Minibinder design against a DUF5606 domain-containing protein

The surface covered by the binder ran across several strands and loops of the target, a DUF5606 domain-containing protein from Hydrotalea sp., and continued over an acidic patch to its C-terminal stretch. The 74-residue binder met it mainly with its second and third helices.

Target sequence: MEYRKLIAISGMSGLFELAGSKTDGAIVRSLDDNITKFVSSRVHHFSHIESIEIFTVRENVNLVEVFKAMDKSSEVIPSEKDPKAILNYFKKVYPEMDFDRVYASDMKKMVRWYGIIKQNDIAIELPELSDSEEVATEG

Starting binder sequence: QEYYREDLSKEEPEKLFYKMLRELLKNRVPEVIVYRIVYDFYKKYRGYFSIEEYLNFQREVARRYRILKARRSQ

In silico complex, binder last:
């Protein structure tokens, strides 16, 4: 299972893998319990977590950079149920994060997603940049 | 104006996506705003694209912004 395939779904906890795709929704598998189900795109928004950006006091960073910092840190991962512990954790692990714009709910998601990623032994990485797939717009 | 038209397929909306994305990049629209615009595009053309294809549009946005950031050098 590759990091780039991880999907978040609005209103649903945890991370998912795409198992089937339609225009009105998708069949997804939960990485928490391996249950497969259909999820409507009319009610839920789908996103690859590979595309998520996190506000910092400078330029925004890709979420993958926050997870890499968590991997390198010796700080104990807090319970997702403890907002103060979560805030203190990220202040130590990623102090450049913009804590005025990154809400407690966002940080809770990061802790939960990180736990799922580690439990499933998913490598925290983005694909190498390549120009080979870039079709020149030169017409 | 483009025409061509026979039966519409996803080929025409797909061309519109890349044209739109090219303009957004040219005008230096912030990446977070581009994801909102791409979602609105998907909703407008609901029925033309699978969820997998929509997710691939998100990935293309991310890839293009990574290339831009890398080329501007830090």
């Amino acid at each position: 299972m590759e990091y780039r395939k991880l999907i978040a779904i609005s209103g649903m906890s945890g991370l998912f893998e795409l198992a089937g795709s339609k225009t009105d929704g998708a069949i997804v598998r939960s990485l928490d319990d391996n249950i497969t189900k259909f999820v409507s795109s009319r009610v839920h928004h789908f996103s690859h977590i590979e595309s998520i950006e996190i506000f910092t006091v400078r330029e925004n960073v890709n979420l993958v950079e926050v997870f890499k910092a968590m991997d390198k840190s010796s700080e104990v991962i807090p319970s997702e149920k403890d907002p103060k512990a979560i805030l203190n954790y990220f202040k130590k692990v990623y102090p450049e994060m913009d804590f005025d714009r990154v809400y407690a709910s966002d940080m809770k998601k990061m802790v939960r997603w990180y736990g799922i990623i580690k439990q499933n032994d998913i490598a925290i990485e983005l694909p190498e940049l390549s120009d080979s797939e870039e079709v020149a717009t030169e017409g | 104006q483009e025409y061509y038209r026979e039966d519409l397929s996803k080929e025409e909306p797909e061309k519109l996506f890349y044209k739109m994305l090219r303009e957004l990049l040219k005008n230096r629209v912030p990446e977070v705003i581009v994801y909102r615009i791409v979602y609105d595009f998907y909703k407008k053309y609901r029925g033309y694209f699978s969820i997998e294809e929509y997710l691939n549009f998100q990935r293309e946005v991310a890839r293009r912004y990574r290339i831009l950031k890398a080329r501007r050098s830090q």

All structures and outcomes here were computed, and none was confirmed by experiment. Each candidate was made from the best design so far, the incumbent, and compared with it.

Candidate 1. Mutating glutamate 52 to glutamine, in the third helix, was predicted to reduce affinity relative to the starting design. Both residues lay against target Leu18 and hydrogen-bonded through their backbone to target Ser21. The charge was gone, but the unchanged contacts did not explain the decline.

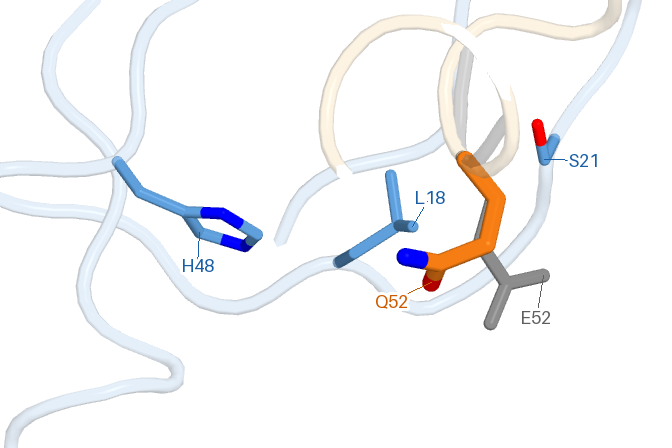
Glutamate 52 to glutamine near target Leu18, Ser21 and His48, with the old side chain gray, the new one orange and target residues blue. Only one of the repeated predictions is pictured each time, with dashes for its possible hydrogen bonds; the description keeps to bonds found in a majority of the models.

Candidate 2. As a result of isoleucine 51 to valine, predicted affinity was gained. At the start of the third helix, valine kept the backbone hydrogen bonds to target Ser21 and Lys22 and the fit against Gly25, Ala26 and Phe46, but no longer reached Ser41. Binder Tyr42 lost a hydrogen bond to target Thr23, while binder Arg46 no longer sat close to the like charge of target Arg42. The smaller branched side chain may have seated more comfortably. This became the incumbent.

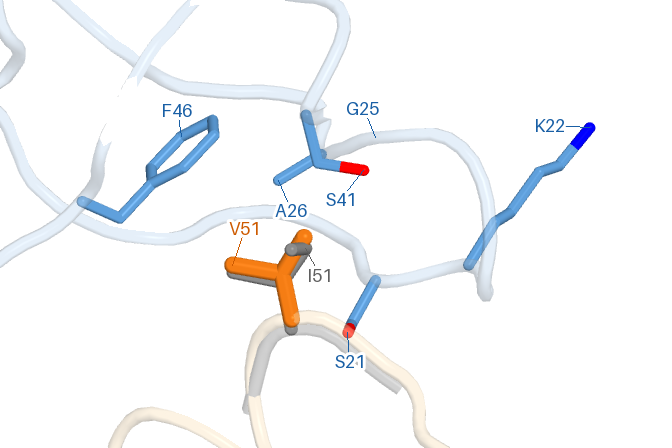
Isoleucine 51 to valine among target Ser21, Lys22, Gly25, Ala26, Ser41 and Phe46.

Candidate 3. Arginine 46 to alanine with arginine 66 to asparagine gave a large predicted loss of affinity, and the binder could not be placed reliably. Arg46, in the second helix, had hydrogen-bonded to the backbone of target Ser41. Arg66, in the third, had lain along target Leu126 and Leu129 and bonded to the Pro127 backbone. Shorter side chains probably lacked the reach, though neither mutation could be blamed alone.

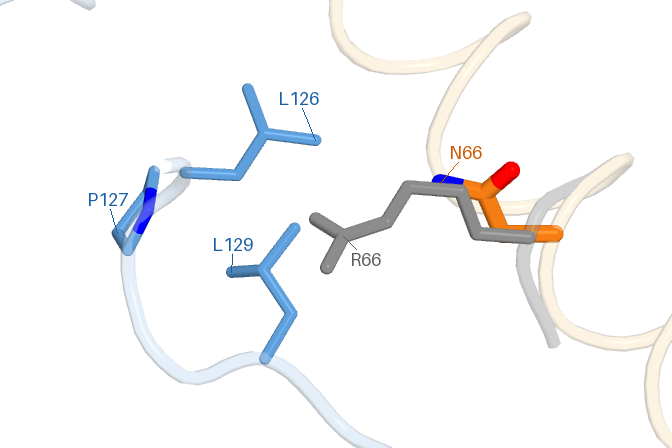
Arginine 66 to asparagine beside target Leu126, Pro127 and Leu129.

Candidate 4. With arginine 59 to serine, the modelled binder gripped the target better. This third-helix arginine had formed a salt bridge with target Glu50 and hydrogen bonds to His48 and the Arg4 backbone, but sat close to the positive charge of Arg4. Serine hydrogen-bonded to both His48 and Glu50, so relief from repulsion plausibly outweighed the lost bonds. The mutation joined Val51 in the incumbent.

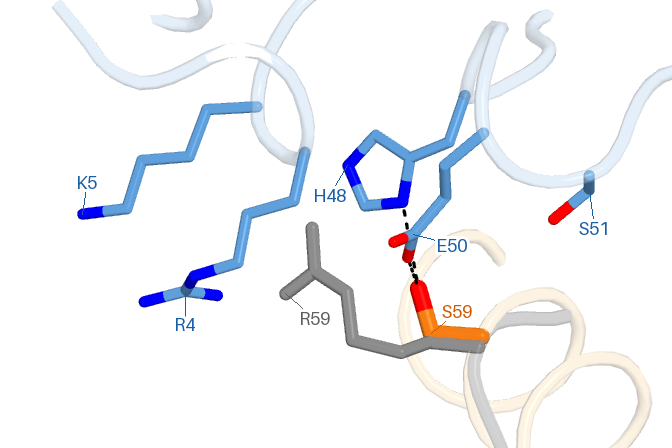
Arginine 59 to serine near target Arg4, His48 and Glu50.

Candidate 5. Glutamate 52 to serine was modelled, and it appeared to leave binding unaffected. Contact with target Leu18 disappeared while the backbone bond to Ser21 survived, suggesting that the side chain contributed little here. The incumbent stayed.

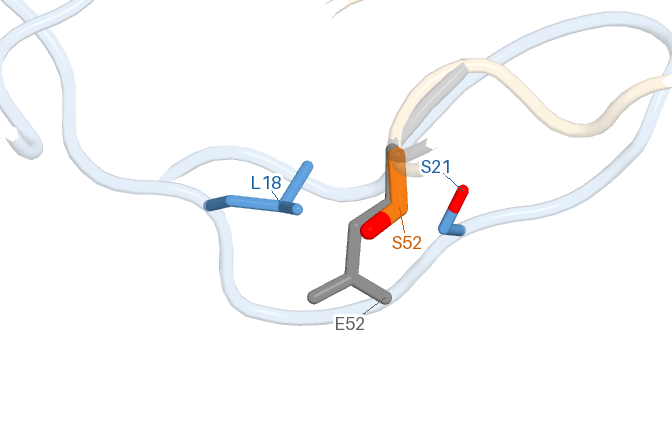
Glutamate 52 to serine beside target Leu18 and Ser21.

Candidate 6. The phenylalanine 49 to asparagine variant was predicted to associate far less readily. Both residues, in the loop before the third helix, only grazed target Thr23. Yet the binder shifted, and its Tyr35 and Ser50 stopped resting against target Ser51 and Ser21, respectively. The ring may have supported the binder's own fold.

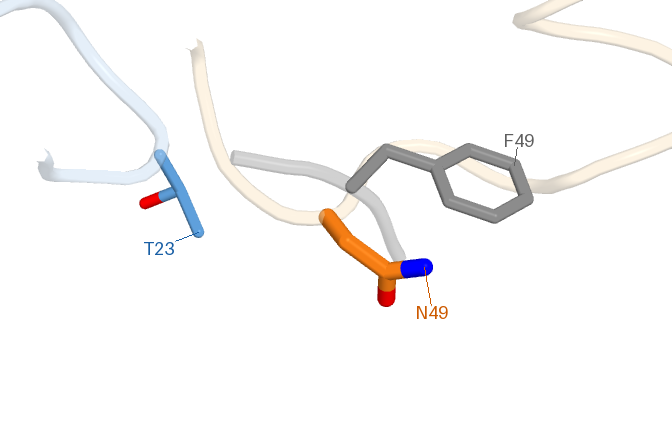
Phenylalanine 49 to asparagine near target Thr23.

Candidate 7. Glutamate 31 to arginine together with tyrosine 54 to phenylalanine was predicted to reduce affinity. In the second helix, Arg31 replaced a like-charge pairing with a salt bridge to target Glu53, but binder Lys69 lost its own bridge to that residue. In the third, Phe54 still met target His45 but lacked the hydroxyl to hydrogen-bond with it. Either loss could have contributed.

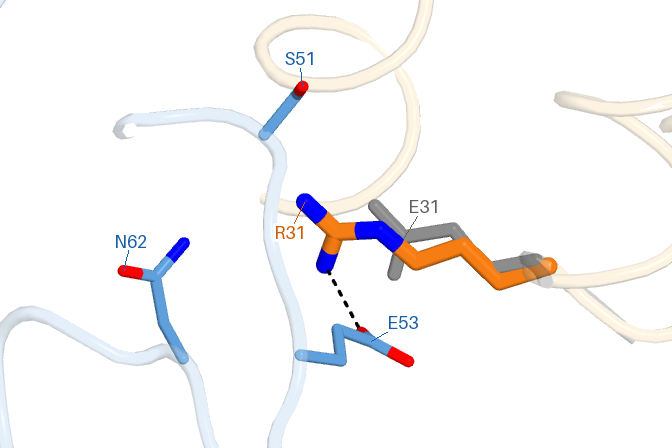
Glutamate 31 to arginine near target Ser51, Glu53 and Asn62.

Candidate 8. After phenylalanine 49 to leucine and arginine 66 to aspartate, much predicted affinity was lost, and no dependable binding position emerged. Leucine removed the loop's aromatic ring. Aspartate put a short, negative side chain where arginine had spanned target Leu126, Pro127 and Leu129, in an acidic stretch. The two effects could not be separated.

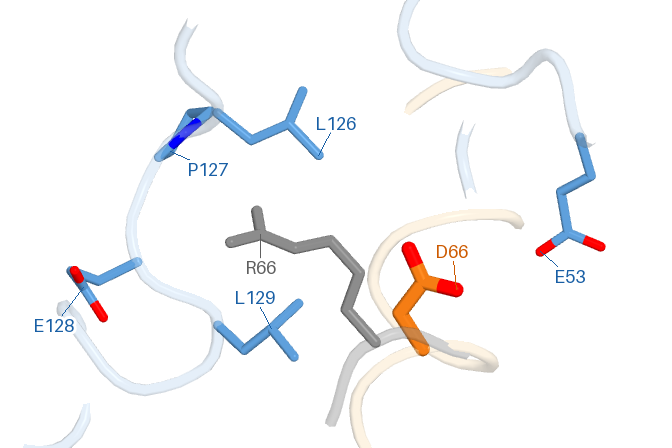
Arginine 66 to aspartate near target Glu53, Leu126, Pro127, Glu128 and Leu129.

Candidate 9. Lysine 26 to leucine gave predicted parity. The first-helix lysine had touched target Thr137, whereas leucine found no lasting partner. That peripheral contact seemed dispensable, and the incumbent stayed.

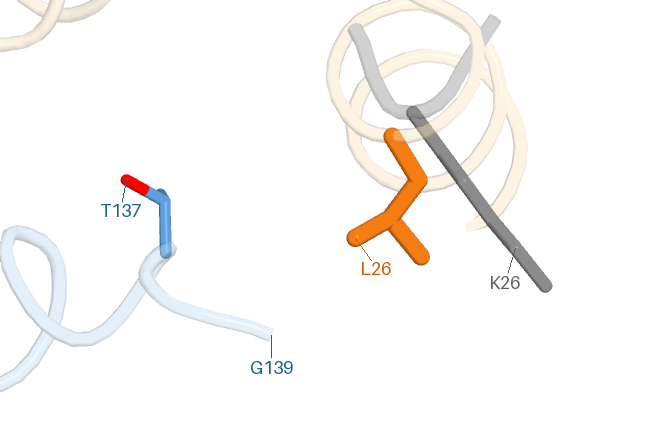
Lysine 26 to leucine near target Thr137 and Gly139.

Candidate 10. With phenylalanine 49 to glutamine, the modelled binder gripped far worse. The residue still only brushed target Thr23, but the binder moved again, and its Ser50 no longer nestled against target Ser21 and Lys22. A new salt bridge from binder Arg63 to target Glu50 did not compensate. This second polar replacement strengthened the inference that Phe49 organized the loop.

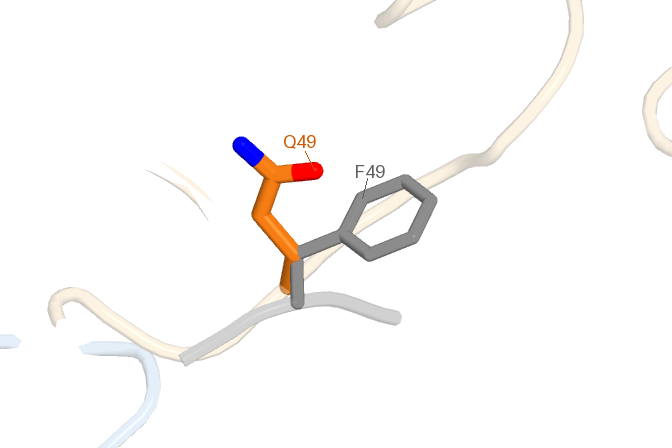
Phenylalanine 49 to glutamine, with no target residue close enough to be drawn.

Candidate 11. In the model, arginine 71 to methionine appeared to leave binding unaffected. Near the end of the third helix, arginine had hydrogen-bonded to the backbone of target Glu133. Methionine kept no contact, so that bond seemed to matter little. The mutation was not retained.

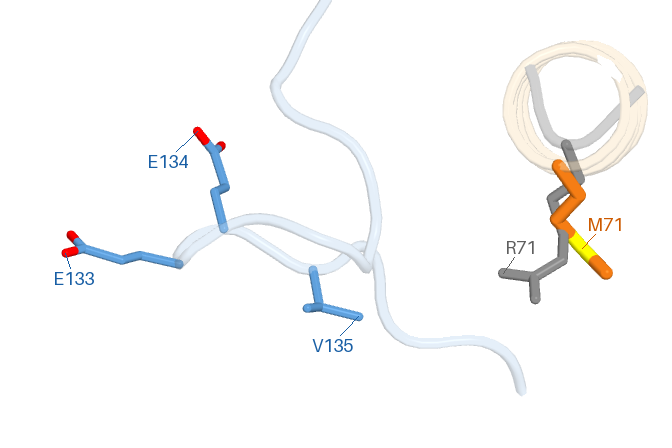
Arginine 71 to methionine near target Glu133, Glu134 and Val135.

Candidate 12. The arginine 72 to proline variant was predicted to associate as readily as the incumbent, which stayed. Neither residue engaged the target consistently. Proline disrupts helices, but so near the binder's C-terminus it probably had little to disturb.

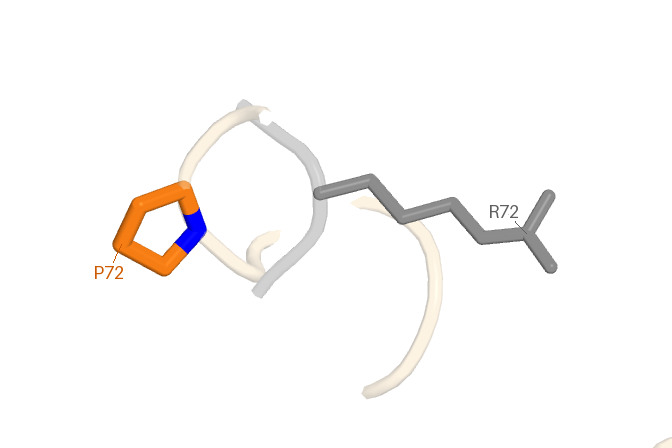
Arginine 72 to proline, with the old binder laid onto the new pose and no target residue close enough to be drawn.

Candidate 13. Leucine 55 to alanine plus arginine 71 to methionine was predicted to reduce affinity sharply, leaving no reliable model of the complex. From the third helix, Leu55 had fitted against target Ile7, Phe46, Ser47 and His48, a space that a methyl group would hardly fill. Since the methionine alone had been neutral, losing the leucine was the likely cause.

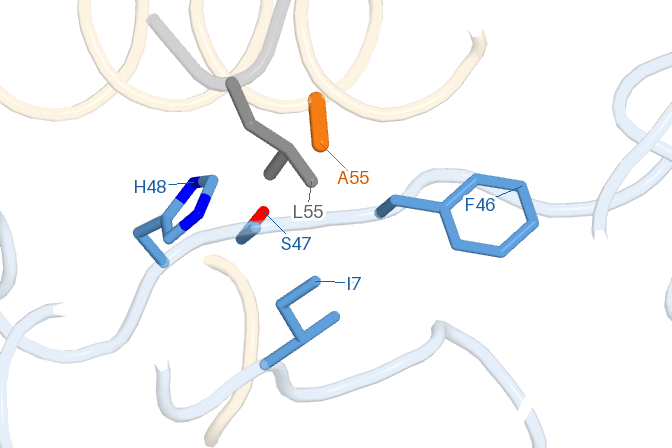
Leucine 55 to alanine among target Ile7, Phe46, Ser47 and His48.

Candidate 14. Through serine 50 to threonine and alanine 62 to leucine, predicted affinity was gained. In the loop, threonine preserved the hydrogen bond to target Ser21 and the contacts with Ser21 and Lys22. In the third helix, leucine rested against target Glu50, which alanine had scarcely reached. Fuller packing may have helped, but neither mutation was tested alone. Both entered the incumbent.

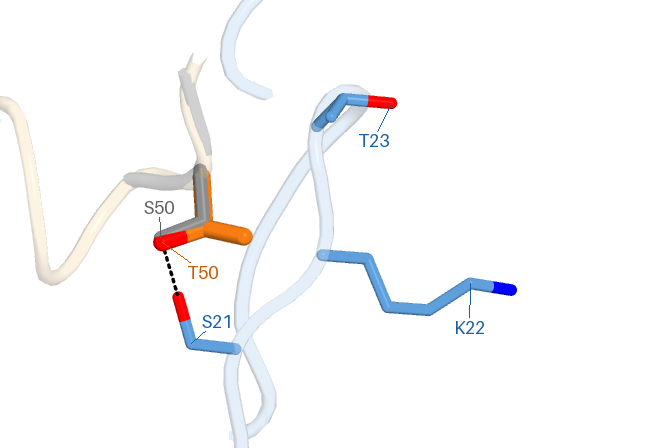
Serine 50 to threonine beside target Ser21, Lys22 and Thr23.

Candidate 15. Tyrosine 54 to histidine with lysine 69 to asparagine gave a predicted loss of affinity. His54 only skimmed target His45 and Phe46, and Asn69 gave up the salt bridge to target Glu53. The His45 hydrogen bond and this bridge had also vanished together in candidate 7, so their separate worth remained unknown.

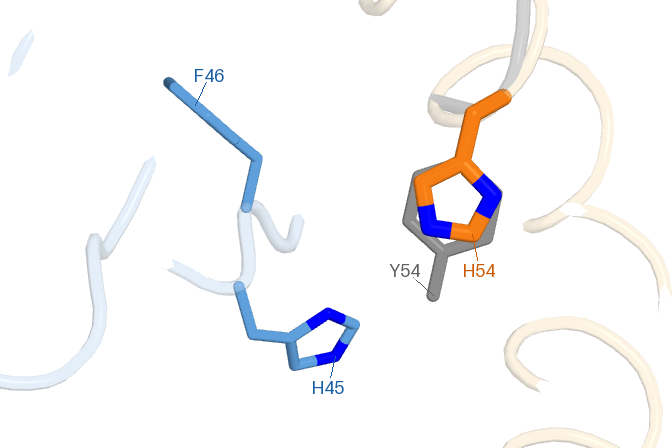
Tyrosine 54 to histidine beside target His45 and Phe46.

Candidate 16. With glutamate 6 to leucine and valine 32 to isoleucine, the modelled grip was about the same. Binder position 6, in a loop, stayed clear of the interface. In the second helix, Ile32 gained contact with target Phe55 and a backbone hydrogen bond to Glu53, without evident benefit. Neither mutation was kept.

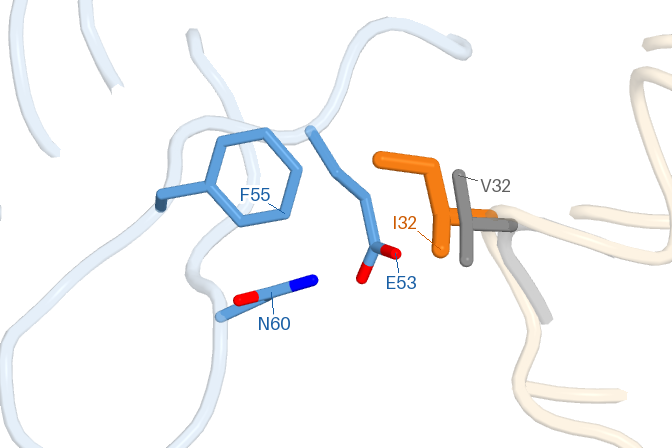
Valine 32 to isoleucine near target Glu53, Phe55 and Asn60.

Candidate 17. Glutamate 52 to glutamine was modelled again, on the current incumbent, and appeared to leave binding unaffected. Contacts with target Leu18 and Ser21 persisted as before. The penalty in candidate 1 may therefore have depended on the surrounding sequence. Glutamate stayed.

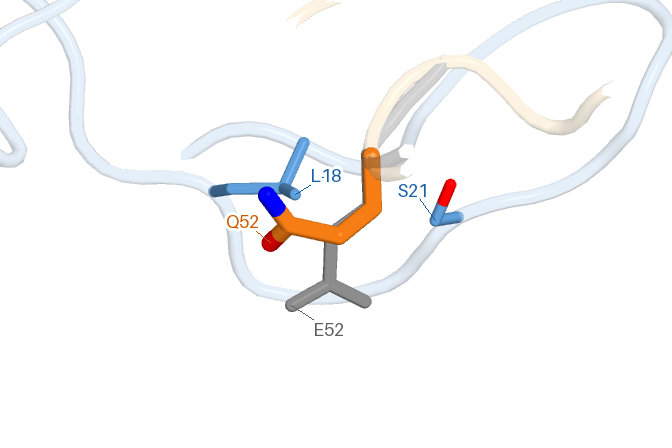
Glutamate 52 to glutamine beside target Leu18 and Ser21.

Candidate 18. The arginine 64 to glycine variant was predicted to associate about as readily, and was not kept. The third-helix arginine had only grazed target Glu138, and glycine made no lasting contact. Binder Lys69 also lost its bridge to target Glu53, suggesting that this bridge was not essential.

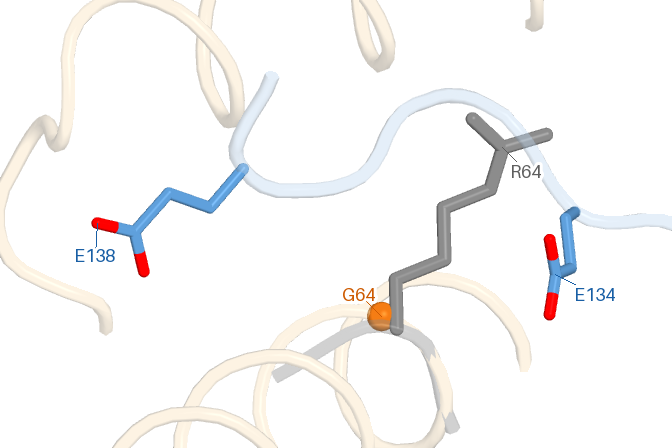
Arginine 64 to glycine near target Glu134 and Glu138.

Candidate 19. Leucine 25 to lysine with arginine 66 to methionine was predicted to reduce affinity greatly. Met66 still lay against target Leu126 and Leu129 but lost the hydrogen bond to the Pro127 backbone. Binder position 25 had no stable target contact either way, though a charge there might have unsettled the first helix. Either mutation could have been responsible.

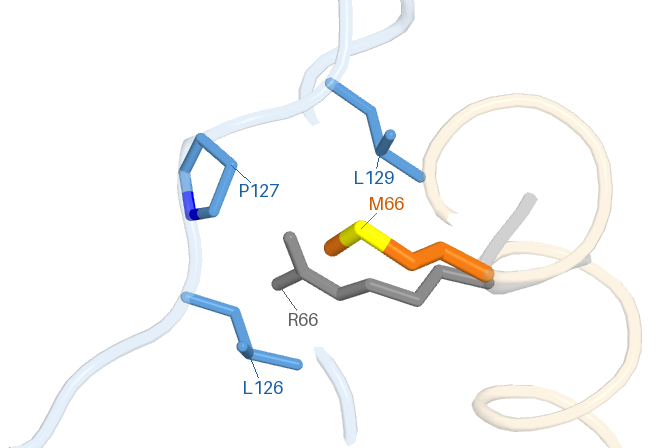
Arginine 66 to methionine beside target Leu126, Pro127 and Leu129.

The best design was candidate 14, which carried threonine 50, valine 51, serine 59 and leucine 62. It was predicted to bind far better than the start, and its interface was modelled with confidence.

Final binder sequence: QEYYREDLSKEEPEKLFYKMLRELLKNRVPEVIVYRIVYDFYKKYRGYFTVEEYLNFQSEVLRRYRILKARRSQ

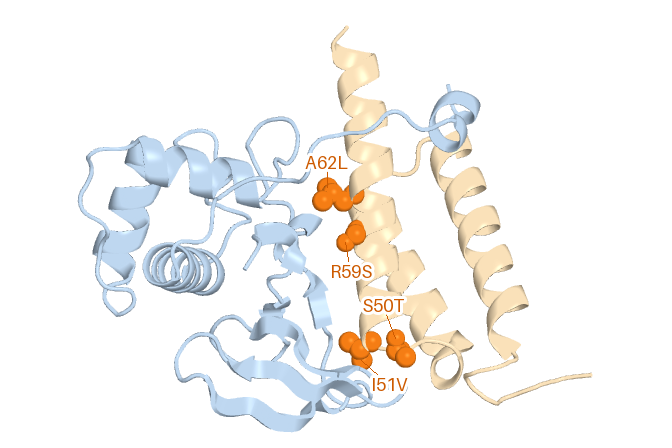
The whole final complex, with the target pale blue, the binder pale orange and the side chains that differ from the start as orange spheres.

The predictions favored an interface carried by the binder's third helix and the loop before it. They preferred a compact valine at binder position 51 against target Gly25, Ala26 and Phe46, a bulky hydrophobic Leu55 against target Ile7, Phe46 and His48, and a small hydrogen-bonding Ser59 facing target His48 and Glu50. Thr50 at target Ser21 and Leu62 at target Glu50 were favored as a pair. Binder Tyr54 at target His45, Arg46 at target Ser41 and Arg66 at target Leu126 to Leu129 looked worth keeping for their reach and hydrogen bonds, although each was changed only alongside another mutation.

The predictions disfavored polar replacements for binder Phe49, despite its slight contact with the target, as well as shrinking Leu55 or placing arginine at position 59 beside target Arg4. The substitutions tried at binder positions 6, 26, 32, 64, 71 and 72 made little predicted difference, and those at 52 brought no gain.